Minibinder design against a Thalassotalea DUF3293 protein

A tyrosine on a loop marked the site examined here, on a DUF3293 domain-containing protein from Thalassotalea, possibly represented by just one domain. The site also included a phenylalanine on a strand, a proline on another loop and several charged side chains. All structures and binding effects described here were computed, and none was measured.

Target sequence: MSKQLSPQLMKIYQDTLYQVTINNETFPIELGESEGALHLWLQQQGVYAAALISAYNPYSEKLSEEENLKADNNLQSELKETGYQFHCGQGQSPSGDWIEPSVLVLNIDRRNACLLAQKYRQNAFVFLFSTPSHTLSEIVVSEE

Starting minibinder, 69 residues: MESPRERLIEIFRARFPGATEEEIEEIVDEIAENLGGTADEYEREVEDLEDDEGVEEWGLALLRHLRRR

Predicted starting complex, target first:
């Protein structure tokens, strides 16, 4: 199985608008370095890393809404059982054609985020590494 | 002149004297893995950390995570 995304699929991930909703406030997740509101919130909460992971449409294969909701419920139940805090988020196309529900999992390291994304058969996810200076957000291929 | 890795080790050694050398090396390696980019960008990140008062709380979060493994 390939450890890389096609250029076309990578561009879709790079062009996707990511966000998370925390306590009824919506924060964009900006790829690259950010010192914005989400960065400040993560620092205030003592979060050093996070991962935005979807259970929707494994391997980018469109499933029914019912199938996707079941997968998402399983992901959220697993996070609760393993003790991770998480918040609901999403990826959205720039045109608004599609929205893919996701979860932002707090204080999960890169290795465990990769394993979680692999379990839910996701090609890639967004990993956030937060330092006092900024939060660096990047697309990670799940097979890395 | 010290490498960025050596400088990070010194930061953690000085600020977290209860951490073992093995823990410090694991933290430093995790930081380096996640602060990709050019060598100049990594060096700048390390310089910012040297003067940041938030390093103690941030470093404690990393230590707690490592110790739960």
């Amino acid at each position: 199985m390939s450890k890389q995304l096609s250029p076309q699929l990578m561009k879709i991930y790079q062009d996707t608008l990511y966000q998370v909703t925390i306590n009824n406030e919506t924060f964009p997740i900006e790829l690259g370095e950010s010192e914005g509101a989400l960065h400040l919130w993560l620092q205030q909460q003592g979060v050093y890393a996070a991962a935005l992971i979807s259970a929707y449409n494994p391997y980018s294969e469109k499933l029914s809404e019912e199938e996707n909701l079941k997968a998402d419920n399983n992901l959220q139940s697993e996070l609760k059982e393993t003790g991770y805090q998480f918040h609901c988020g999403q990826g959205q196309s720039p045109s608004g054609d599609w929205i893919e529900p996701s979860v932002l999992v707090l204080n999960i390291d890169r290795r465990n985020a990769c394993l979680l994304a692999q379990k839910y058969r996701q090609n890639a996810f967004v990993f956030l590494f937060s330092t006092p200076s900024h939060t660096l957000s990047e697309i990670v291929v799940s097979e890395e | 002149m010290e490498s960025p890795r050596e400088r990070l080790i010194e930061i953690f050694r000085a600020r977290f004297p209860g951490a073992t050398e093995e823990e410090i090396e694991e933290i430093v390696d995790e930081i380096a893995e996640n602060l990709g980019g050019t060598a100049d960008e990594y060096e700048r990140e390390v310089e910012d950390l040297e003067d940041d008062e938030g390093v103690e709380e941030w470093g404690l979060a990393l230590l707690r995570h490592l110790r739960r493994r």

A script chose the changes, all of them in the binder. Each mutant was built on the working design, the best so far, and compared with it. Changes were carried forward only where stated.

1. W58Y/D48L altered two helices. Binder Trp58, on helix 4, had rested against target Tyr48, Phe129, Thr131 and Pro132 and hydrogen-bonded to the Ser130 backbone, while binder Asp48, on helix 3, had grazed target Ser133. The pair was predicted to be severely damaging. No reliable complex emerged. A tyrosine hydroxyl might have been hard to accommodate among largely nonpolar neighbours, but this mutant could not separate the two changes.

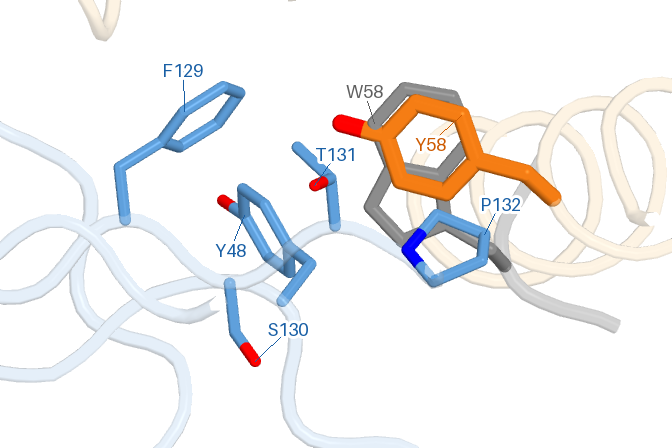
W58Y with target Tyr48, Phe129, Ser130, Thr131 and Pro132, showing the old side chain in gray, the new one in orange and target residues in blue. In every panel, a dashed line is a polar contact in that particular model; the text counts only contacts that most of the models share.

2. E45D/D52E shortened one acidic side chain and lengthened another. Binder Glu45, on helix 3, had hydrogen-bonded to target His134 while lying near the like charge of target Glu33. Binder Asp52, in a loop, had touched target Pro132. Predicted binding was reduced, and the binder could not be placed with confidence. Since both charges were preserved, side-chain reach may have mattered at either position.

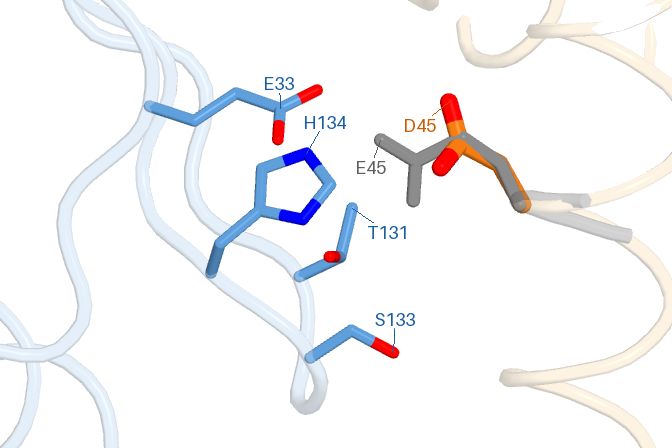
E45D near target Glu33, Thr131, Ser133 and His134.

3. N34L/L35F added nonpolar bulk to helix 2. Binder Asn34 had hydrogen-bonded to target Arg110 and leaned on Phe129, and binder Leu35 had contacted target Phe129 and Thr131. The mutant was predicted to bind far worse. Its position on the target was uncertain, leaving crowding around Phe129 and the loss of a polar group as possible explanations.

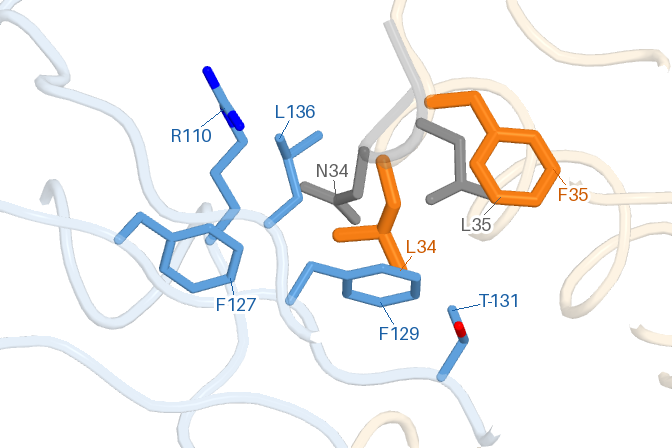
N34L/L35F beside target Arg110, Phe127, Phe129, Thr131 and Leu136.

4. N34S/V55M replaced the same binder asparagine, the partner of target Arg110 and Phe129, along with binder Val55 on helix 4, which had brushed target Pro132. The changes were predicted to be tolerated, with no clear gain. Ser34 kept the contact with Phe129 but made no hydrogen bond to Arg110, and Met55 remained marginal. That hydrogen bond therefore appeared dispensable.

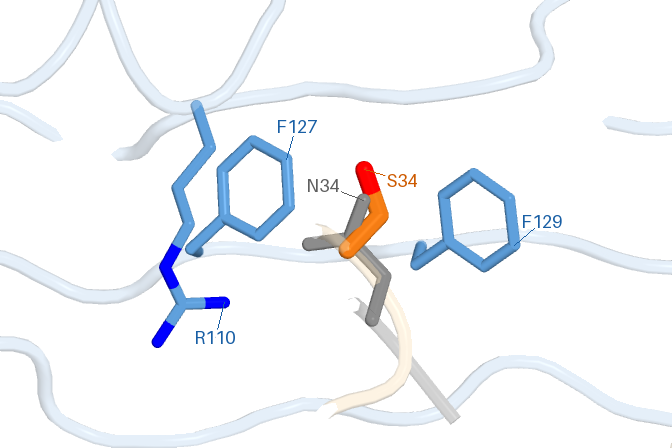
N34S with target Arg110, Phe127 and Phe129.

5. E30N/L49V neutralized binder Glu30, which had sat on helix 2 near the like charge of target Asp109, and shrank binder Leu49, which had reached from helix 3 to target Pro132. Together they were predicted to impair binding. Asn30 only skimmed target Tyr48 and Asp109, and Val49 had no persistent contact. Binder Asn34 traded its hydrogen bond with target Arg110 for one to that residue's backbone and met Asp109. Losing cover over the proline may have outweighed any relief of repulsion.

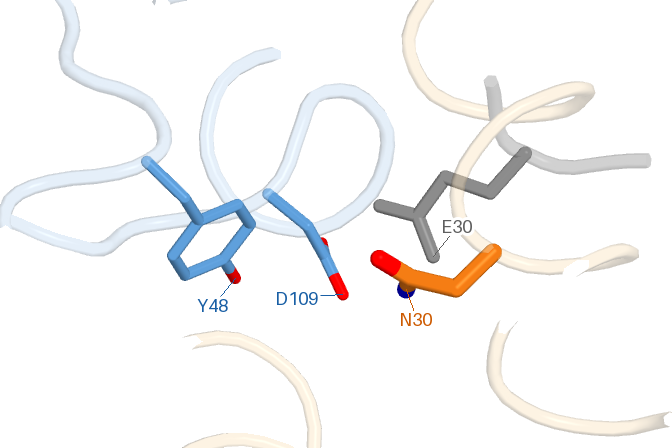
E30N near target Tyr48 and Asp109.

6. L49K alone put a charged side chain where binder Leu49 had lain against target Pro132. Predicted binding was greatly reduced, and no dependable arrangement of the two proteins was found. A proline ring offers nothing to compensate a lysine charge. Taken with the valine mutant, this suggested that the position needed both nonpolar character and the reach of leucine.

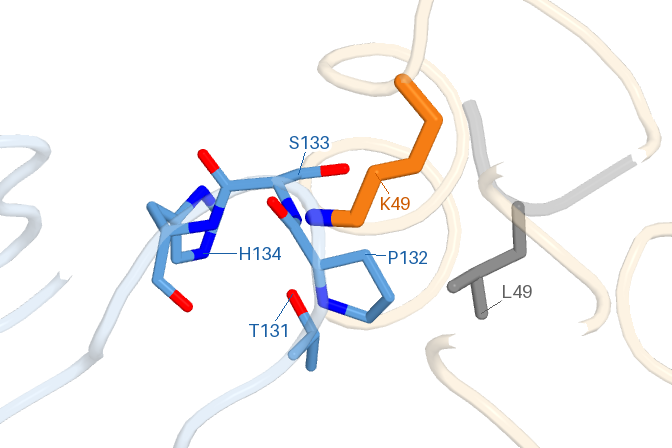
L49K beside target Thr131, Pro132, Ser133 and His134.

7. E30Q/E45R removed two binder acids that had been close to target acids: Glu30 near Asp109, and Glu45 near Glu33. Binder Glu45 had also hydrogen-bonded to target His134. The mutant was inferior by the score. Even so, Gln30 hydrogen-bonded to target Asp109, and Arg45 touched target Leu136 and formed a salt bridge with Glu138. Helix 2 also gained hydrogen bonds to the backbone of target Arg110 and Arg111, while losing its earlier bond to Arg110. These attractive contacts did not explain the result, although the missing link to His134 might have.

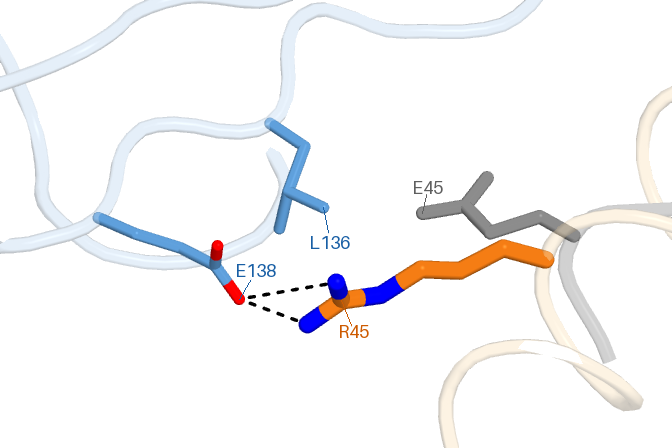
E45R with target Leu136 and Glu138.

8. W58F substituted a smaller aromatic ring for binder Trp58, which had contacted target Tyr48, Phe129, Thr131 and Pro132 and hydrogen-bonded to the Ser130 backbone. The change was predicted to be advantageous and entered the working design. Phe58 gave up the hydrogen bond but retained the other contacts. Elsewhere, binder Asn34 switched its hydrogen bond to the backbone of target Arg110, and binder Glu41 approached the like charge of target Glu138. A compact ring with no polar atom probably fitted this patch more easily.

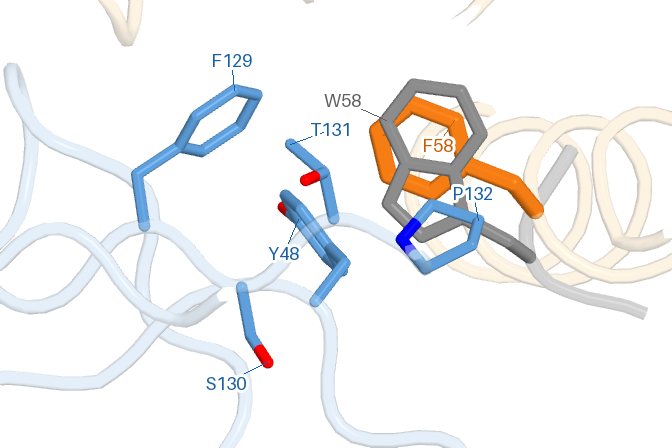
W58F among target Tyr48, Phe129, Ser130, Thr131 and Pro132.

9. L62I/H65A changed two helix 4 residues that had both touched target Tyr48. Binder His65 had also hydrogen-bonded to that tyrosine and to target Asp109. The mutant was predicted to bind better and became the working design. Ile62 and Ala65 both stayed against Tyr48, which gained a contact from binder Glu30 and a hydrogen bond from binder Arg69. Binder Ala61 reached target Gly46. Removing the histidine may have let the helices settle around the tyrosine, though neither change was tested alone.

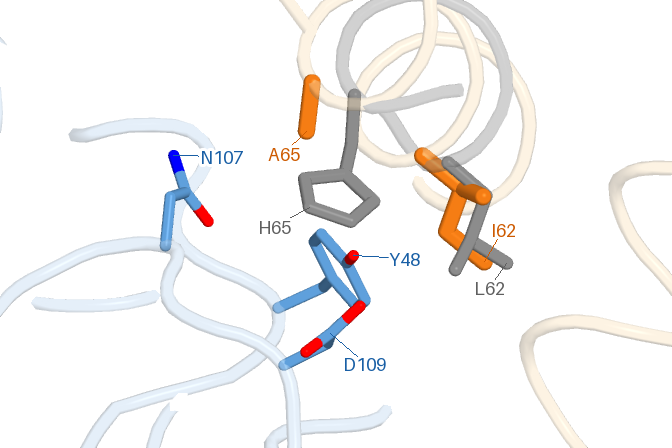
L62I/H65A with target Tyr48, Asn107 and Asp109.

10. E45D/I62V took one carbon from each of two binder side chains: Glu45, hydrogen-bonded to target His134, and Ile62, in contact with target Tyr48. This was predicted to impair binding severely. As with the earlier mutant containing Asp45, the model found no convincing complex. Aspartate may have been too short for His134, but valine could also have loosened the fit at Tyr48.

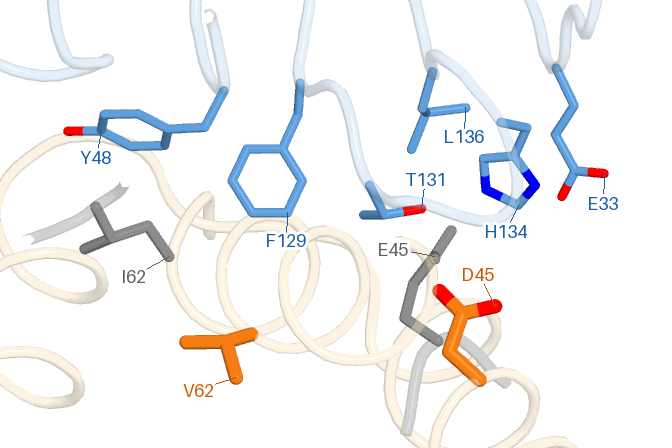
E45D/I62V near target Glu33, Tyr48, Phe129, Thr131, His134 and Leu136.

11. E45A by itself removed the carboxylate of binder Glu45, which had been bonded to target His134 and close to target Glu33. The mutant was far inferior by the score. Ala45 made no lasting contact, and hydrogen bonds from binder Asp52 to target Ser133 and from binder Arg69 to target Tyr48 disappeared. Binder Glu33 newly touched target Arg111. The glutamate was apparently worth keeping despite the nearby like charge, perhaps because it helped position the whole binder.

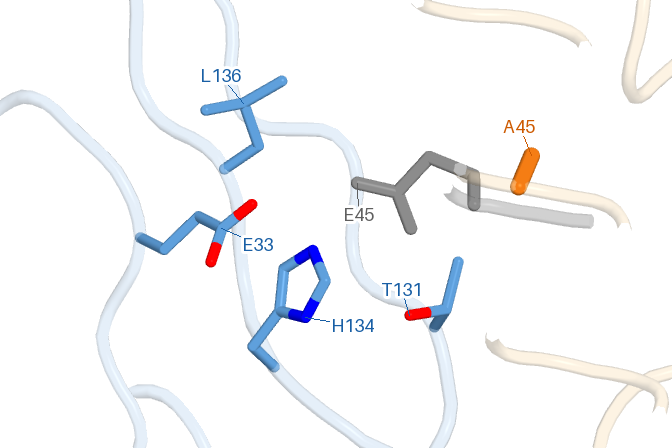
E45A with target Glu33, Thr131, His134 and Leu136.

12. D48L, this time alone, replaced binder Asp48, which had made only glancing contact with target Ser133 and His134. Predicted binding was improved, and the change was kept. Leu48 touched the same residues just as lightly, but binder Glu45 gained contact with target Leu136, and binder Glu41 no longer lay near target Glu138. The benefit may have been indirect, since leucine favors a helix more than aspartate and removes negative charge. The result also pointed to W58Y as the likelier liability in the first mutant, although the background had changed.

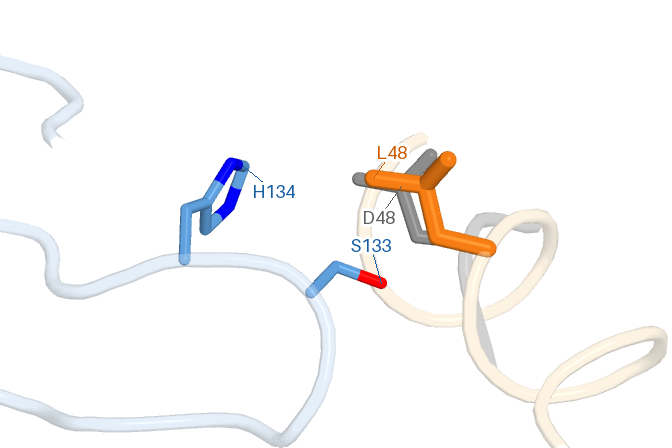
D48L beside target Ser133 and His134.

13. R44S/I62V shortened binder Arg44 on helix 3, which had formed a salt bridge with target Glu33, and binder Ile62, which had rested on target Tyr48. The combination was predicted to be highly damaging. Ser44 lost touch with the target, whereas Val62 still met Tyr48. The binder shifted, with Glu45 losing its packing against target His134 and Leu136, and Leu49 leaving target Pro132. These losses all lay on helix 3, which suggested that the salt bridge had helped anchor it.

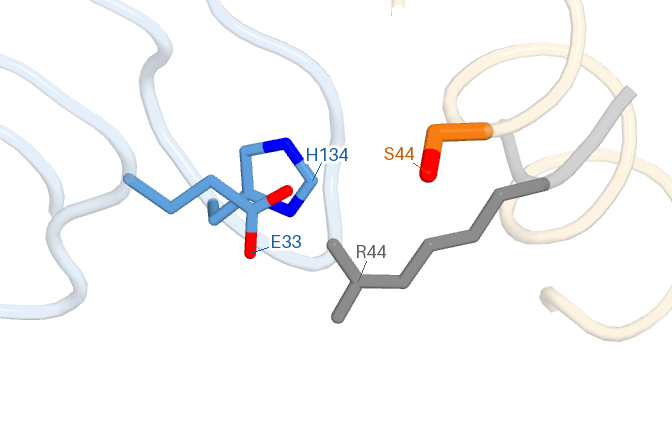
R44S with target Glu33 and His134.

14. A61N introduced a larger, polar side chain at binder Ala61, which had sat on helix 4 against target Gly46. Predicted binding was essentially unchanged, so alanine remained. Asn61 touched the same glycine without adding a hydrogen bond. There seemed to be room for the amide but no useful partner.

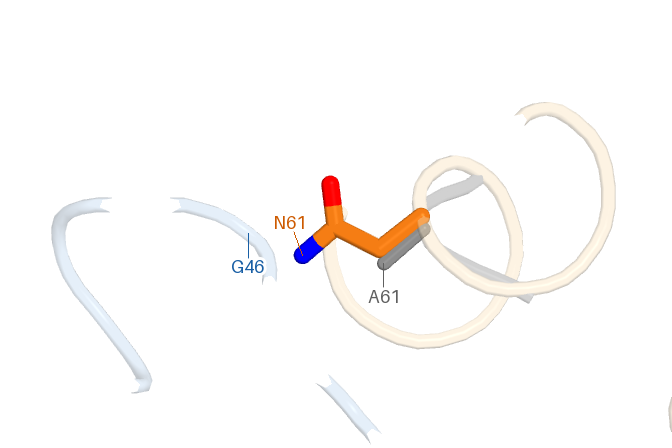
A61N next to target Gly46.

15. T38N/A65V altered binder Thr38, a loop residue with no regular target contact, and binder Ala65, which had touched target Tyr48 and Asn107. The mutant was superior by the score, and both changes were carried forward. Asn38 stayed clear of the target, while Val65 kept both of alanine's partners. Binder Ala61 met Tyr48, and binder Arg64 and Arg68 hydrogen-bonded to the backbone of target Gly46 and Thr82, respectively. On helix 2, Glu30 moved away from target Asp109, and Asn34 released Asp109 and the Arg110 backbone. Valine may have seated helix 4 more snugly, but a contribution from the loop could not be excluded.

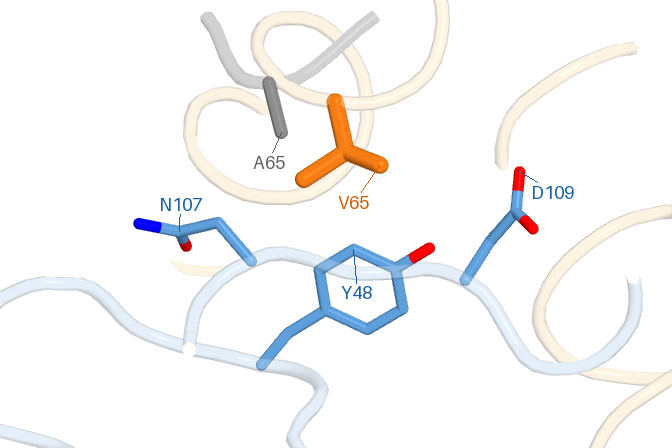
A65V with target Tyr48, Asn107 and Asp109.

16. R44A, as a single change, truncated binder Arg44, the salt-bridge partner of target Glu33. The design was predicted to bind much worse. Ala44 did not engage the target, and neighbouring Glu45 moved its packing from target His134 to Thr131. With serine and alanine both associated with large losses, the long, positive side chain appeared important, possibly also because it offset the negative charge around binder Glu45.

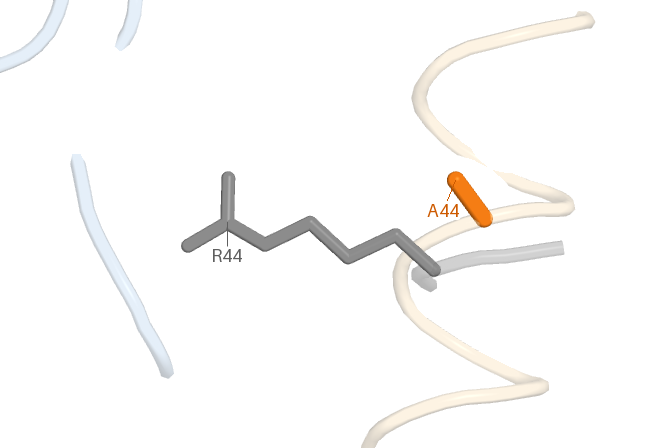
R44A, with no target residue near enough to be drawn.

17. E45V placed a branched nonpolar residue where binder Glu45 had both touched and hydrogen-bonded to target His134. The change was predicted to impair binding. Val45 lay against target Phe129 and Thr131 instead. Helix 2 returned toward target Asp109 and Arg110, restoring the like-charge approach of binder Glu30, while binder Ala61, Arg64 and Arg68 lost their links to target Tyr48, Gly46 and Thr82. Nonpolar contact seemed a poor substitute for the His134 interaction.

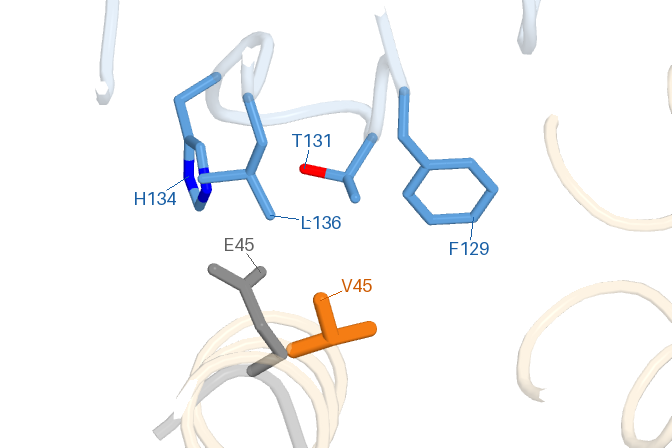
E45V among target Phe129, Thr131, His134 and Leu136.

18. G37P restricted the backbone at binder Gly37, a loop residue that had no sustained contact with the target. It was predicted to be tolerated but offered no clear advantage and was not adopted. Pro37 also stayed off the target, and the loop apparently accommodated its rigid ring.

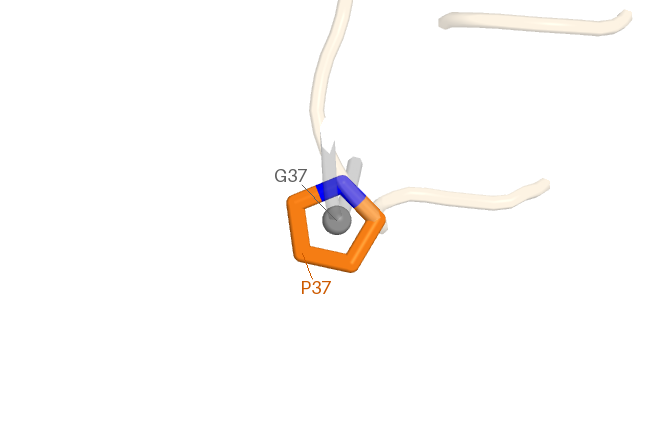
G37P, with no target residue within drawing range.

19. E45V/L60R again replaced the binder glutamate bonded to target His134, and added a charge at binder Leu60, a helix 4 residue outside the interface. Predicted binding was reduced. Val45 touched target Thr131, and Arg60 found no target partner. Helix 2 again approached target Asp109 and Arg110, while binder Ala61 left target Tyr48 and binder Arg68 left target Thr82 and Tyr84. The resemblance to E45V alone suggested that valine accounted for the loss.

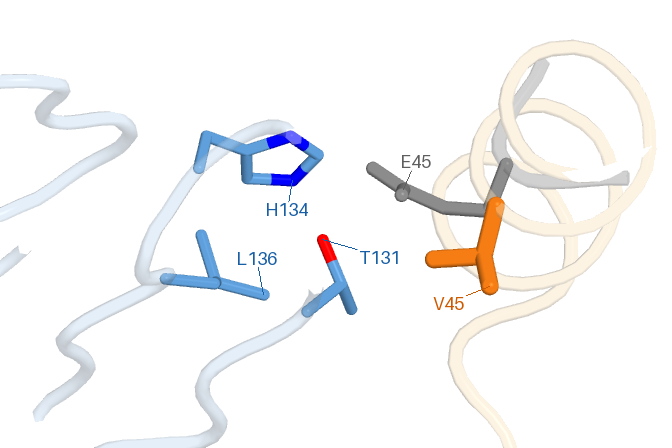
E45V with target Thr131, His134 and Leu136.

The best design overall was mutant 15, which differed from the start by T38N/D48L/W58F/L62I/H65V. It was predicted to bind far better than the starting design, with a confidently modelled interface.

Final sequence: MESPRERLIEIFRARFPGATEEEIEEIVDEIAENLGGNADEYEREVELLEDDEGVEEFGLAILRVLRRR

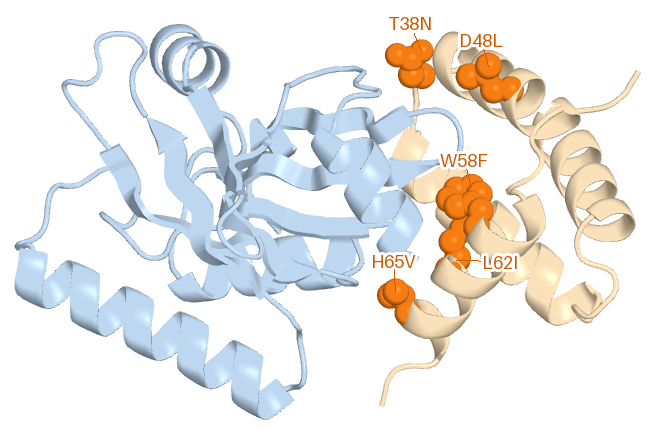
The whole final complex, with the target in pale blue, the binder in pale orange and side chains that differ from the start as orange spheres.

For this target, the predictions favored a nonpolar core built around binder Phe58, which spanned target Tyr48, Phe129, Thr131 and Pro132. Binder Ala61, Ile62 and Val65 surrounded Tyr48, Ile31 and Leu35 covered Phe129, and Leu49 covered Pro132. Leucine was also preferred to aspartate at binder position 48, beside target Ser133.

At the edge, the predictions favored arginine at binder position 44 for target Glu33 and a full-length glutamate at position 45 for target His134. Binder Glu30 added a hydrogen bond to target Tyr48, and Arg64 and Arg68 bonded to the target backbone, although these two arginines were never varied. Binder positions 34, 37, 55 and 61 accepted some substitutions without benefit.

The predictions argued against truncating binder Arg44, replacing Glu45 or putting lysine at position 49. Tyrosine at 58, valine at 49 or 62 and extra bulk at 34 and 35 were also suspect, though each was seen only in paired changes. Throughout, a close nonpolar fit with a few well-placed charges appeared to count for more than simply adding hydrogen bonds.